# Fitting a minibinder to a DUF72 protein

The surface covered by this binder combined a loop bearing aromatic side chains, a largely hydrophobic helix face and a flexible-looking stretch rich in arginine. It belonged to a DUF72 domain-containing protein from the bacterial division WOR-3, and the sequence used may represent one domain of that protein.

Target sequence: MVKIGCCGFPVARSKYFENFDVIEIQRTFYDFVNPHFEFLLKAPQFITHSAKSPTYRRVRIRTDMKLNALGGFQPTKEVFNAYEAVYNYAKILRARIIIFQTPPSFTPKKKNLKNMERFFNKIERGNLILGWESRGRWSPAEIREVCKKFDLVDVVDPFLRGPVSGSLFYFRLHGGRGYRHRYTEEELLQLASSIKKKDGYVMFNNISMFLDAQRFKSLF

Starting binder, 67 residues long: NDDEEEEKKVQKFLRELFKLMEEAEKKGDDDSKDEAIKKAKKLYKKYGNTKKLKHLLRVFEYFVLEL

The predicted pose of the binder on its target:
């Protein structure tokens, strides 16, 4: 079973729900209207991104947050409080999946791996599926080992690489640098063929995502 | 029943938080973000200070800080 949707609402809510039954939520809220509609969550950057990341250039850090305590799965109150908040939000939304996207600066160093171990061993997961979208300089073997050790879905853009671990696939289609790529019919047919006998999610995040997700959904 | 009443209250609170988030994102300055958090805290108190609503308020604060 393949579920197809977008990363956020590219159109008015009512139009989106006429076309899709799943969405990946980040930095927004939604009232629970349809019990069959599925919400997926992206974890806040305070868990994954150090304060040096360019994703903070427009964020005002509160005075009670220590800059050096943010991101990297560090064993800090700041990181664990952010996880507890998103975990409880996931329960309210009946979301099945939380995605952790790490920045390119989060590399396979011993400190980062120890922090991941401390984080994933300490947090309450319940029945949630957790996904990890790595960036930067991780080998396939390193990604497989991390995902296997902590029971993570390897979240990928399938046009950049294939996933190396997980009980289901989770694809985030970014449309290249700048999110501008419009997927061709041949690209969508090839992707559909590669996943027809598998379970997972195909979540579009390119500028043309509403149209491209509709075109892809029509192949099923 | 009481579970349906609680669920309707949660849904209404989420809708209000969505409106506050949209207003803060549209304006984008630090004063607008602070005002959104202040309004969300007032709504939390108005809706009865439940544990579930406290978690929603907390995640709202994190999301506003990411704007």
């Amino acid at each position: 079973m393949v579920k197809i949707g977008c990363c956020g609402f590219p159109v008015a809510r009512s139009k989106y729900f006429e076309n899709f039954d799943v969405i990946e939520i980040q930095r927004t809220f939604y009232d629970f209207v349809n019990p069959h509609f599925e919400f997926l969550l992206k974890a806040p950057q305070f868990i994954t991104h150090s304060a040096k990341s360019p994703t903070y250039r427009r964020v005002r850090i509160r005075t009670d947050m220590k800059l050096n305590a943010l991101g990297g799965f560090q064993p800090t109150k700041e990181v664990f409080n952010a996880y507890e908040a998103v975990y409880n939000y996931a329960k309210i939304l009946r979301a099945r999946i939380i995605i952790f996207q790490t920045p390119p600066s989060f590399t396979p160093k011993k400190k980062n791996l120890k922090n991941m171990e401390r984080f994933f061993n300490k947090i309450e997961r319940g029945n949630l599926i957790l996904g990890w979208e790595s960036r930067g300089r991780w080998s396939p073997a390193e990604i497989r080992e991390v995902c296997k050790k902590f029971d993570l879905v390897d979240v990928v853009d399938p046009f950049l690489r294939g996933p190396v671990s997980g009980s289901l696939f989770y694809f985030r289609l970014h449309g290249g640098r700048g999110y501008r790529h419009r997927y061709t019919e041949e690209e969508l047919l090839q992707l559909a063929s590669s996943i027809k006998k598998k379970d997972g999610y195909v979540m579009f995040n390119n500028i043309s995502m509403f149209l491209d997700a509709q075109r892809f959904k029509s192949l099923f | 029943n009481d579970d349906e009443e609680e669920e309707k209250k949660v849904q209404k609170f989420l809708r209000e938080l969505f409106k506050l988030m949209e207003e803060a994102e549209k304006k984008g300055d630090d004063d607008s973000k602070d005002e959104a958090i202040k309004k969300a805290k007032k709504l939390y108190k108005k809706y009865g200070n439940t544990k579930k609503l406290k978690h929603l308020l907390r995640v709202f604060e994190y999301f506003v800080l990411e704007l």

The binder's first helix lay along the target loop containing F29, Y30 and D31, while its second reached target R58 and R60. Its third helix ran across target A85, Y89 and I92 toward F46.

All structures and effects here came from computational prediction, and none was confirmed by experiment. Each step made one or more replacements in the baseline, the best binder up to that point.

## Step 1: V59->F, F63->V and E66->G

Together, V59->F, F63->V and E66->G in the third helix were predicted to be beneficial, and they entered the baseline. Binder F59 kept the valine's contacts with target A85 and Y89, trading F29 for V86. Binder V63 retained only target R27 from the phenylalanine's broad footprint, and G66 gave up the glutamate's packing and its hydrogen bond to the target Q45 backbone.

Moving the aromatic ring one turn along the helix may have suited the hydrophobic face better, but no replacement was tested alone.

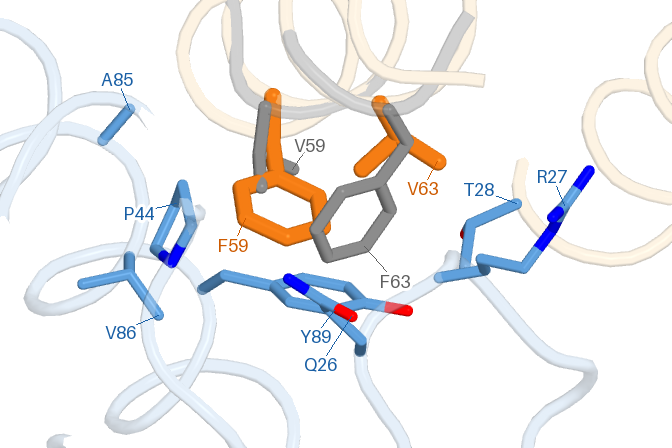
V59->F and F63->V near target R27, A85, V86 and Y89, with old side chains in gray, new ones in orange and target residues in blue. In every panel, a dashed line is a polar contact in that particular model; only those that persist from model to model count as bonds in the text.

## Step 2: E7->Q and D30->N

The pair E7->Q and D30->N was predicted to be beneficial and was carried forward. In the first helix, binder E7 had formed a salt bridge with target R94, which Q7 only grazed. In the second, binder N30 rested against target R60 as the aspartate had. Removing negative charges beside arginines is not an obvious gain, and the contacts did not explain it.

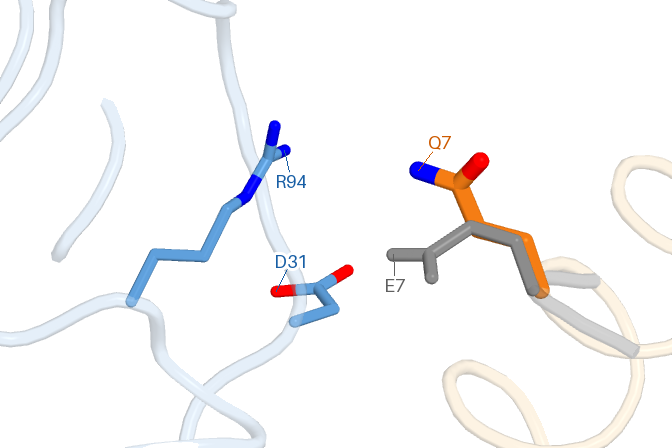
E7->Q with target D31 and R94.

## Step 3: G28->W

G28->W was predicted to be deleterious, so the baseline stood. Neither residue at this binder loop position made a consistent contact with the target, although binder Y62 lost a hydrogen bond to the target A82 backbone. Glycine permits backbone angles that other residues resist, so tryptophan may have strained the turn between helices.

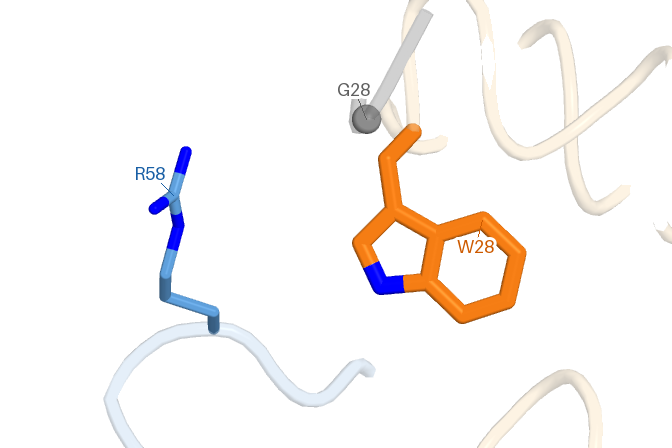
G28->W with target R58.

## Step 4: G66->Y

Near the binder's C-terminus, G66->Y was predicted to be deleterious and was dropped. The glycine backbone had hydrogen-bonded to target R27. Tyrosine instead packed against target R27, Q45, F46 and V59 and bonded to the Q45 backbone.

Elsewhere, some packing came and went, and binder K33 lost its hydrogen bond to the target R58 backbone. The ring may have won its local contacts by shifting the rest of the binder.

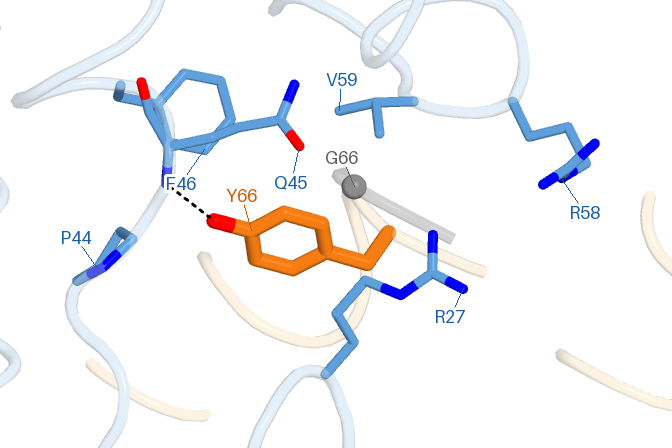
G66->Y among target R27, Q45, F46 and V59.

## Step 5: K33->Q and V63->L

Combining K33->Q with V63->L was predicted to be strongly deleterious, and neither was kept. Binder K33 had reached from the second helix to the target R58 backbone, whereas the shorter, neutral glutamine merely brushed target R60. Binder L63 touched target R27 and F29, as valine did in the baseline. The missing hydrogen bond was a plausible cause, though crowding by leucine could not be excluded.

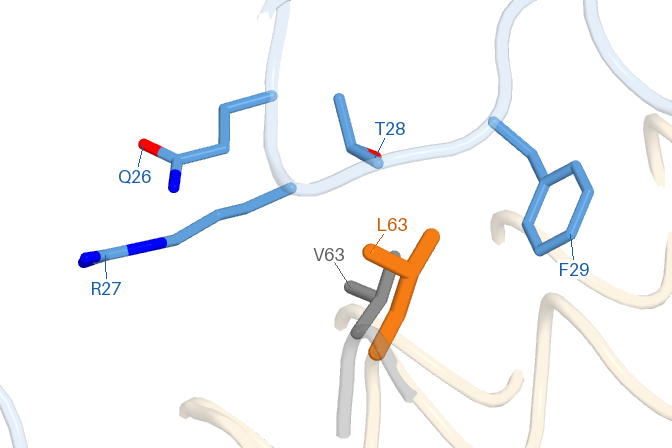
V63->L beside target R27 and F29.

## Step 6: Y62->W and V63->Y

Y62->W with V63->Y was predicted to be strongly deleterious and was discarded. Binder Y62 had nestled among target F46, M65, N81, A82 and A85, with V63 against target R27 and F29. The variant could not be placed reliably on the target, leaving no new contacts to interpret. Enlarging both neighbors may have exceeded the available room.

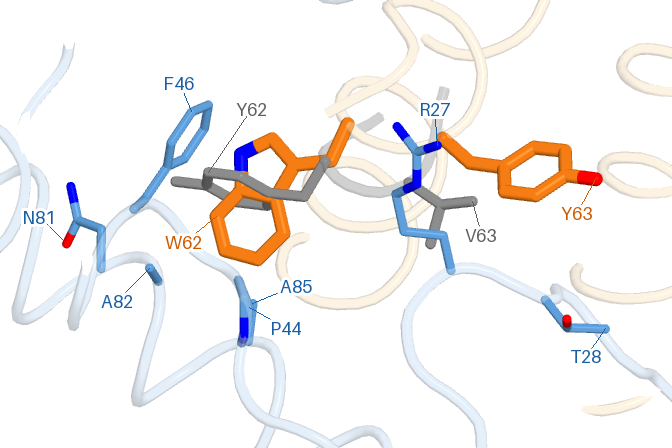
Y62->W and V63->Y with target R27, F46, N81, A82 and A85.

## Step 7: Q11->N

The first-helix replacement Q11->N was predicted to be beneficial and joined the baseline. Asparagine kept the amide group on a side chain one carbon shorter, and it lay against target F32 just as glutamine had. The unchanged contact offered no explanation for the gain.

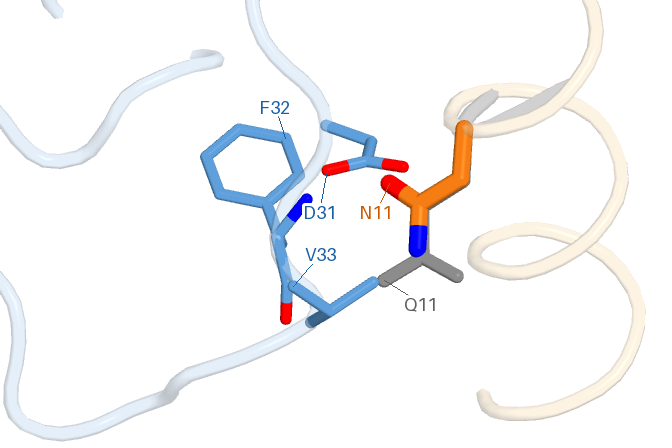
Q11->N near target D31, F32 and V33.

## Step 8: Y62->F

Y62->F was predicted to be deleterious, and tyrosine stayed. Binder F62 preserved the packing against target F46, M65, A82 and A85 and added N81, so lost packing was not the apparent cause. The hydroxyl may have suited the polar rim of this pocket. It could reach the target A82 backbone in some earlier models, although that bond was not evident in this baseline.

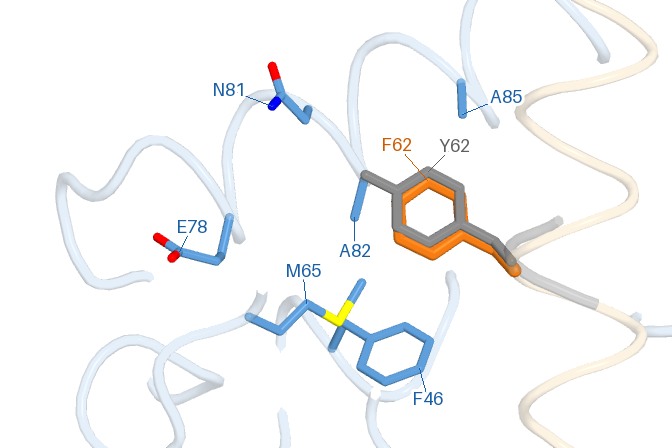
Y62->F among target F46, M65, N81, A82 and A85.

## Step 9: L17->A and F59->W

The combination of L17->A and F59->W was predicted to be deleterious and was set aside. Binder A17 still touched target F29, but with less hydrophobic surface to offer than leucine. Binder W59 kept the phenylalanine's contacts with target F29, A85, V86 and Y89 and extended to P44. Either thinner cover over F29 or an oversized ring could have been responsible.

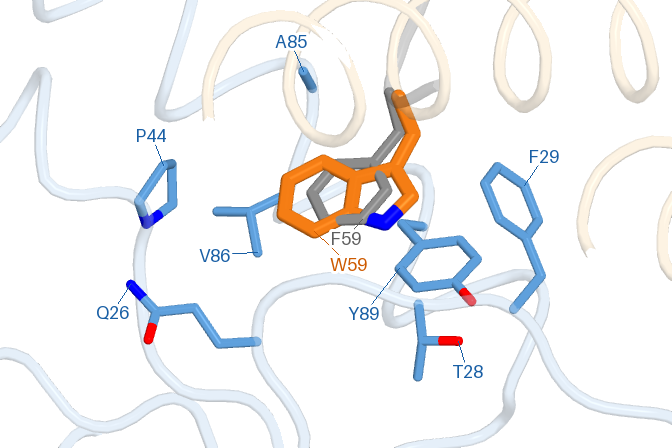
F59->W with target F29, P44, A85, V86 and Y89.

## Step 10: F18->D

In the first helix, F18->D was predicted to be beneficial and was adopted. Binder F18 had leaned on target R13 and F29. Aspartate stayed against F29, hydrogen-bonded to its backbone and formed a salt bridge with R13. Binder E25 also gained a salt bridge with target R27, while binder L65 lost a backbone bond to target R60.

A carboxylate probably suited this spot because it could satisfy both a positive charge and a backbone amide, which a phenyl ring does poorly.

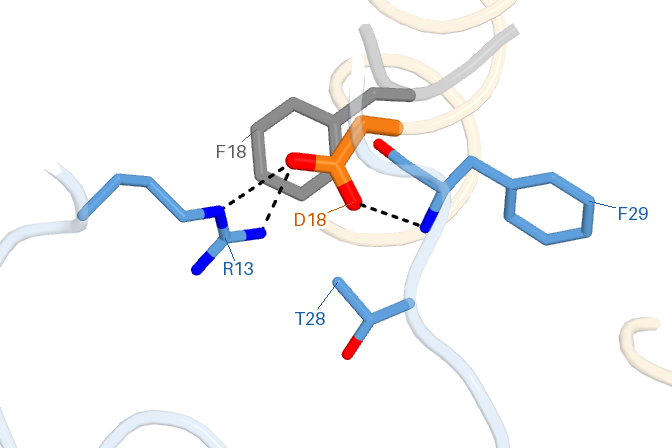
F18->D beside target R13 and F29.

## Step 11: F60->L

F60->L was predicted to be strongly deleterious, leaving the baseline unchanged. Both side chains reached from the binder's third helix to target F29. With leucine, however, binder D18 lost its bond to the F29 backbone, E25 its salt bridge with target R27, and Y62 its packing against target F46. New contacts elsewhere did not compensate. The aromatic ring may have seated F29 in a way that supported the surrounding interface.

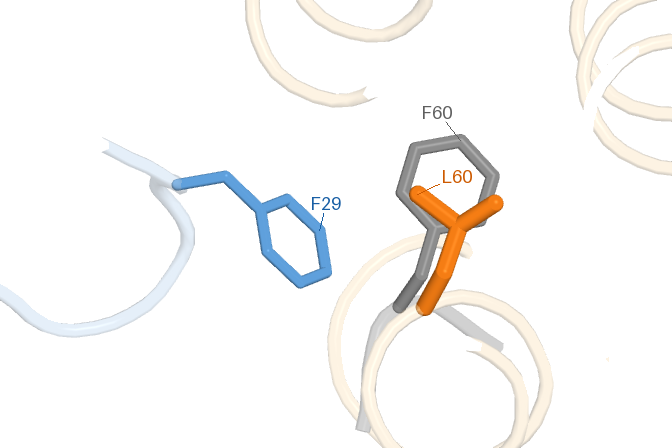
F60->L next to target F29.

## Step 12: L14->F and L65->R

Made together, L14->F and L65->R were predicted to be strongly deleterious, and both were rejected. Binder F14 kept target F29 and Y30 but left D31, reaching Y89, I92 and L93 instead. Binder R65 lost the leucine's contact with target F46 and brought a positive charge close to target R62.

Binder K33 and D34 also lost their links to target R58 and R60, respectively. Repulsion may have disturbed this arginine-rich loop, though the larger ring could also have contributed.

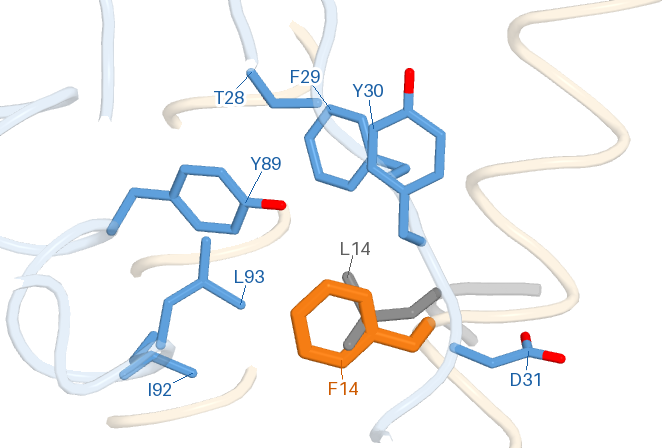
L14->F with target F29, Y30, D31, Y89, I92 and L93.

## Step 13: L56->R and L65->S

L56->R plus L65->S was predicted to be strongly deleterious and went no further. In the baseline, binder L56 lay against target Y89 and I92, and L65 against target F46 and R62. No dependable arrangement of the complex emerged for the variant. A long charged side chain by the hydrophobic face, lost packing at position 65, or both might have been to blame.

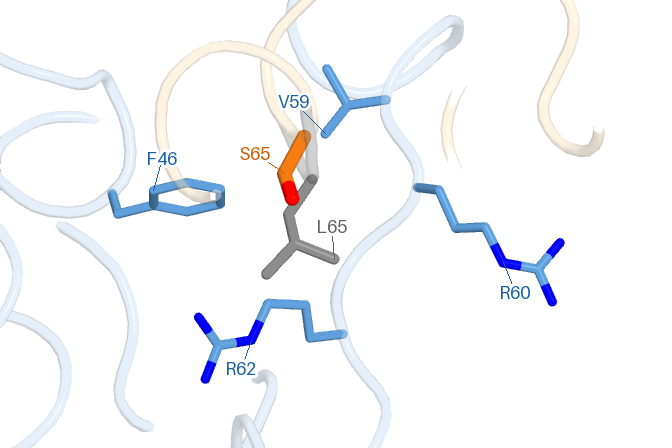
L65->S near target F46, R60 and R62.

## Step 14: K33->R, D34->S and L56->F

The set K33->R, D34->S and L56->F was predicted to be strongly deleterious and was not retained. Binder R33 packed against target V59 in place of the lysine's bond to the R58 backbone, and S34 gave up the aspartate's salt bridge with target R60. Binder F56 kept target Y89 and I92 while spreading to Y30 and D31. The extra packing may not have repaid the lost polar links, but the effects could not be separated.

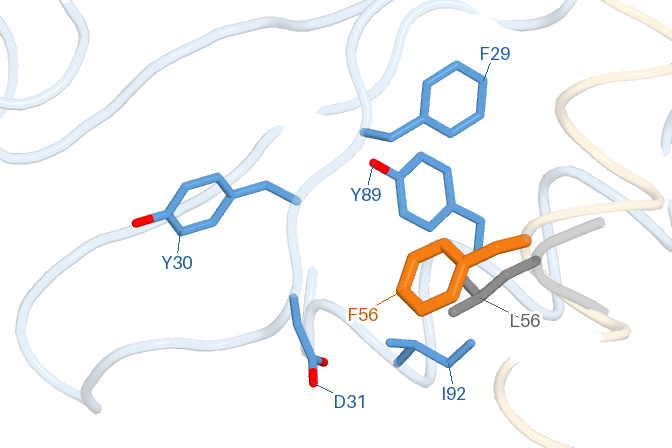
L56->F with target Y30, D31, Y89 and I92.

## Step 15: L14->I and V63->I

L14->I and V63->I were jointly predicted to be strongly deleterious, so the baseline held. Binder I14 matched the leucine's contacts with target F29, Y30 and D31, while I63 kept target R27 but lost F29. Binder D18 and G66 lost hydrogen bonds to the target F29 backbone and Q45, respectively. Even modest changes in branching and size may have upset the fit around F29.

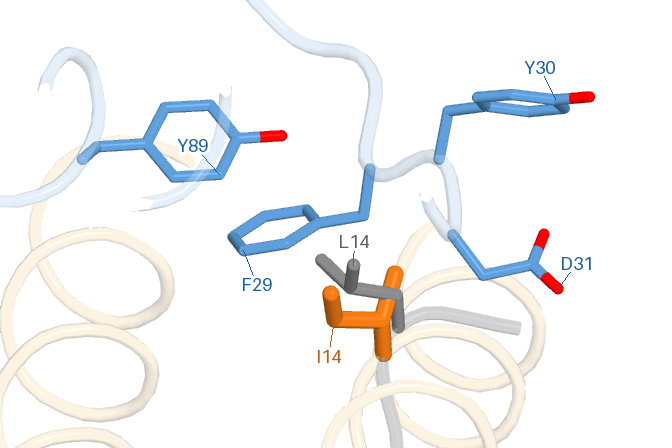
L14->I beside target F29, Y30 and D31.

## Step 16: L56->A

L56->A was predicted to be beneficial and became part of the baseline. The binder's leucine had packed against target Y89 and I92, whereas alanine only skimmed them and F29. Binder R15 gained contact with target Y30, while K52 lost target I92 and H55 lost a hydrogen bond to target N88.

The contacts alone did not account for the gain. A small, helix-favoring residue may have let the binder settle more comfortably, consistent with the poorer variants containing arginine or phenylalanine here.

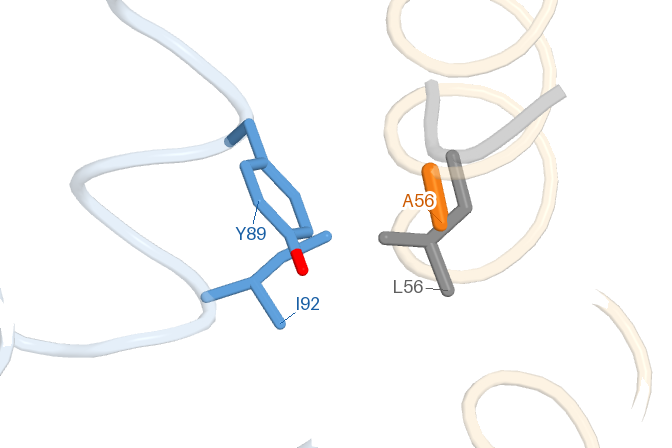
L56->A opposite target Y89 and I92.

## Step 17: M21->V and K26->R

The first-helix pair M21->V and K26->R was predicted to be beneficial and was kept. Binder V21 held on to target F29 but no longer reached R27 as methionine had. Neither lysine nor arginine at binder position 26 made lasting contact with the target.

Binder L65 regained its backbone bond with target R60, K52 returned to target I92, and Y62 lost target M65. A compact valine may have fitted better beside F29, although its effect was not isolated.

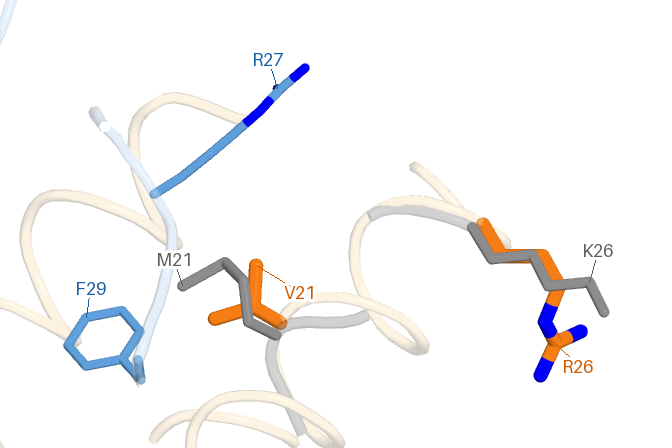
M21->V and K26->R with target R27 and F29.

## The resulting binder

Step 17 produced the best design overall. It was predicted to be far better than the start, with a confidently modelled interface, and carried E7->Q, Q11->N, F18->D, M21->V, K26->R, D30->N, L56->A, V59->F, F63->V and E66->G.

Final sequence: NDDEEEQKKVNKFLRELDKLVEEAERKGDNDSKDEAIKKAKKLYKKYGNTKKLKHALRFFEYVVLGL

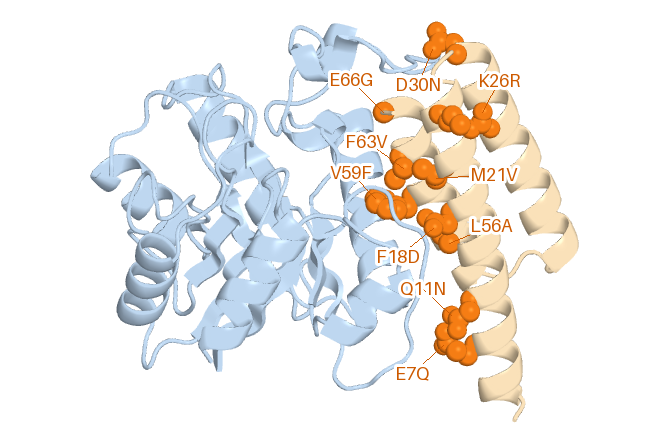
The whole final complex, with the target in pale blue, the binder in pale orange and side chains that differ from the start as orange spheres.

## What this target wants from a binder

The predictions favored a close hydrophobic fit around target F29, supplied by binder L14, L17, V21, F59, F60 and V63. Phenylalanine at position 60 had the clearest support, since leucine alone there was strongly deleterious. Binder F59 also covered target A85, V86 and Y89, and position 62 preferred tyrosine to phenylalanine beside target F46 and A82.

Around that center, the models favored polar partners for the target's arginines and backbone. Binder D18 and E22 paired with target R13, E25 with R27, and D34 with R60 and R62, while binder K33 bonded to the target R58 backbone. Of these, only D18 was tested alone.

The predictions also favored restraint in size: asparagine at binder position 11, alanine at 56, and glycine at 28 and 66. They argued against bulky aromatics at those glycines and, less certainly because the replacements came in groups, against enlarging position 63, altering L14 or K33, or placing a positive charge at 65. Touching more of the target did not by itself improve predicted binding.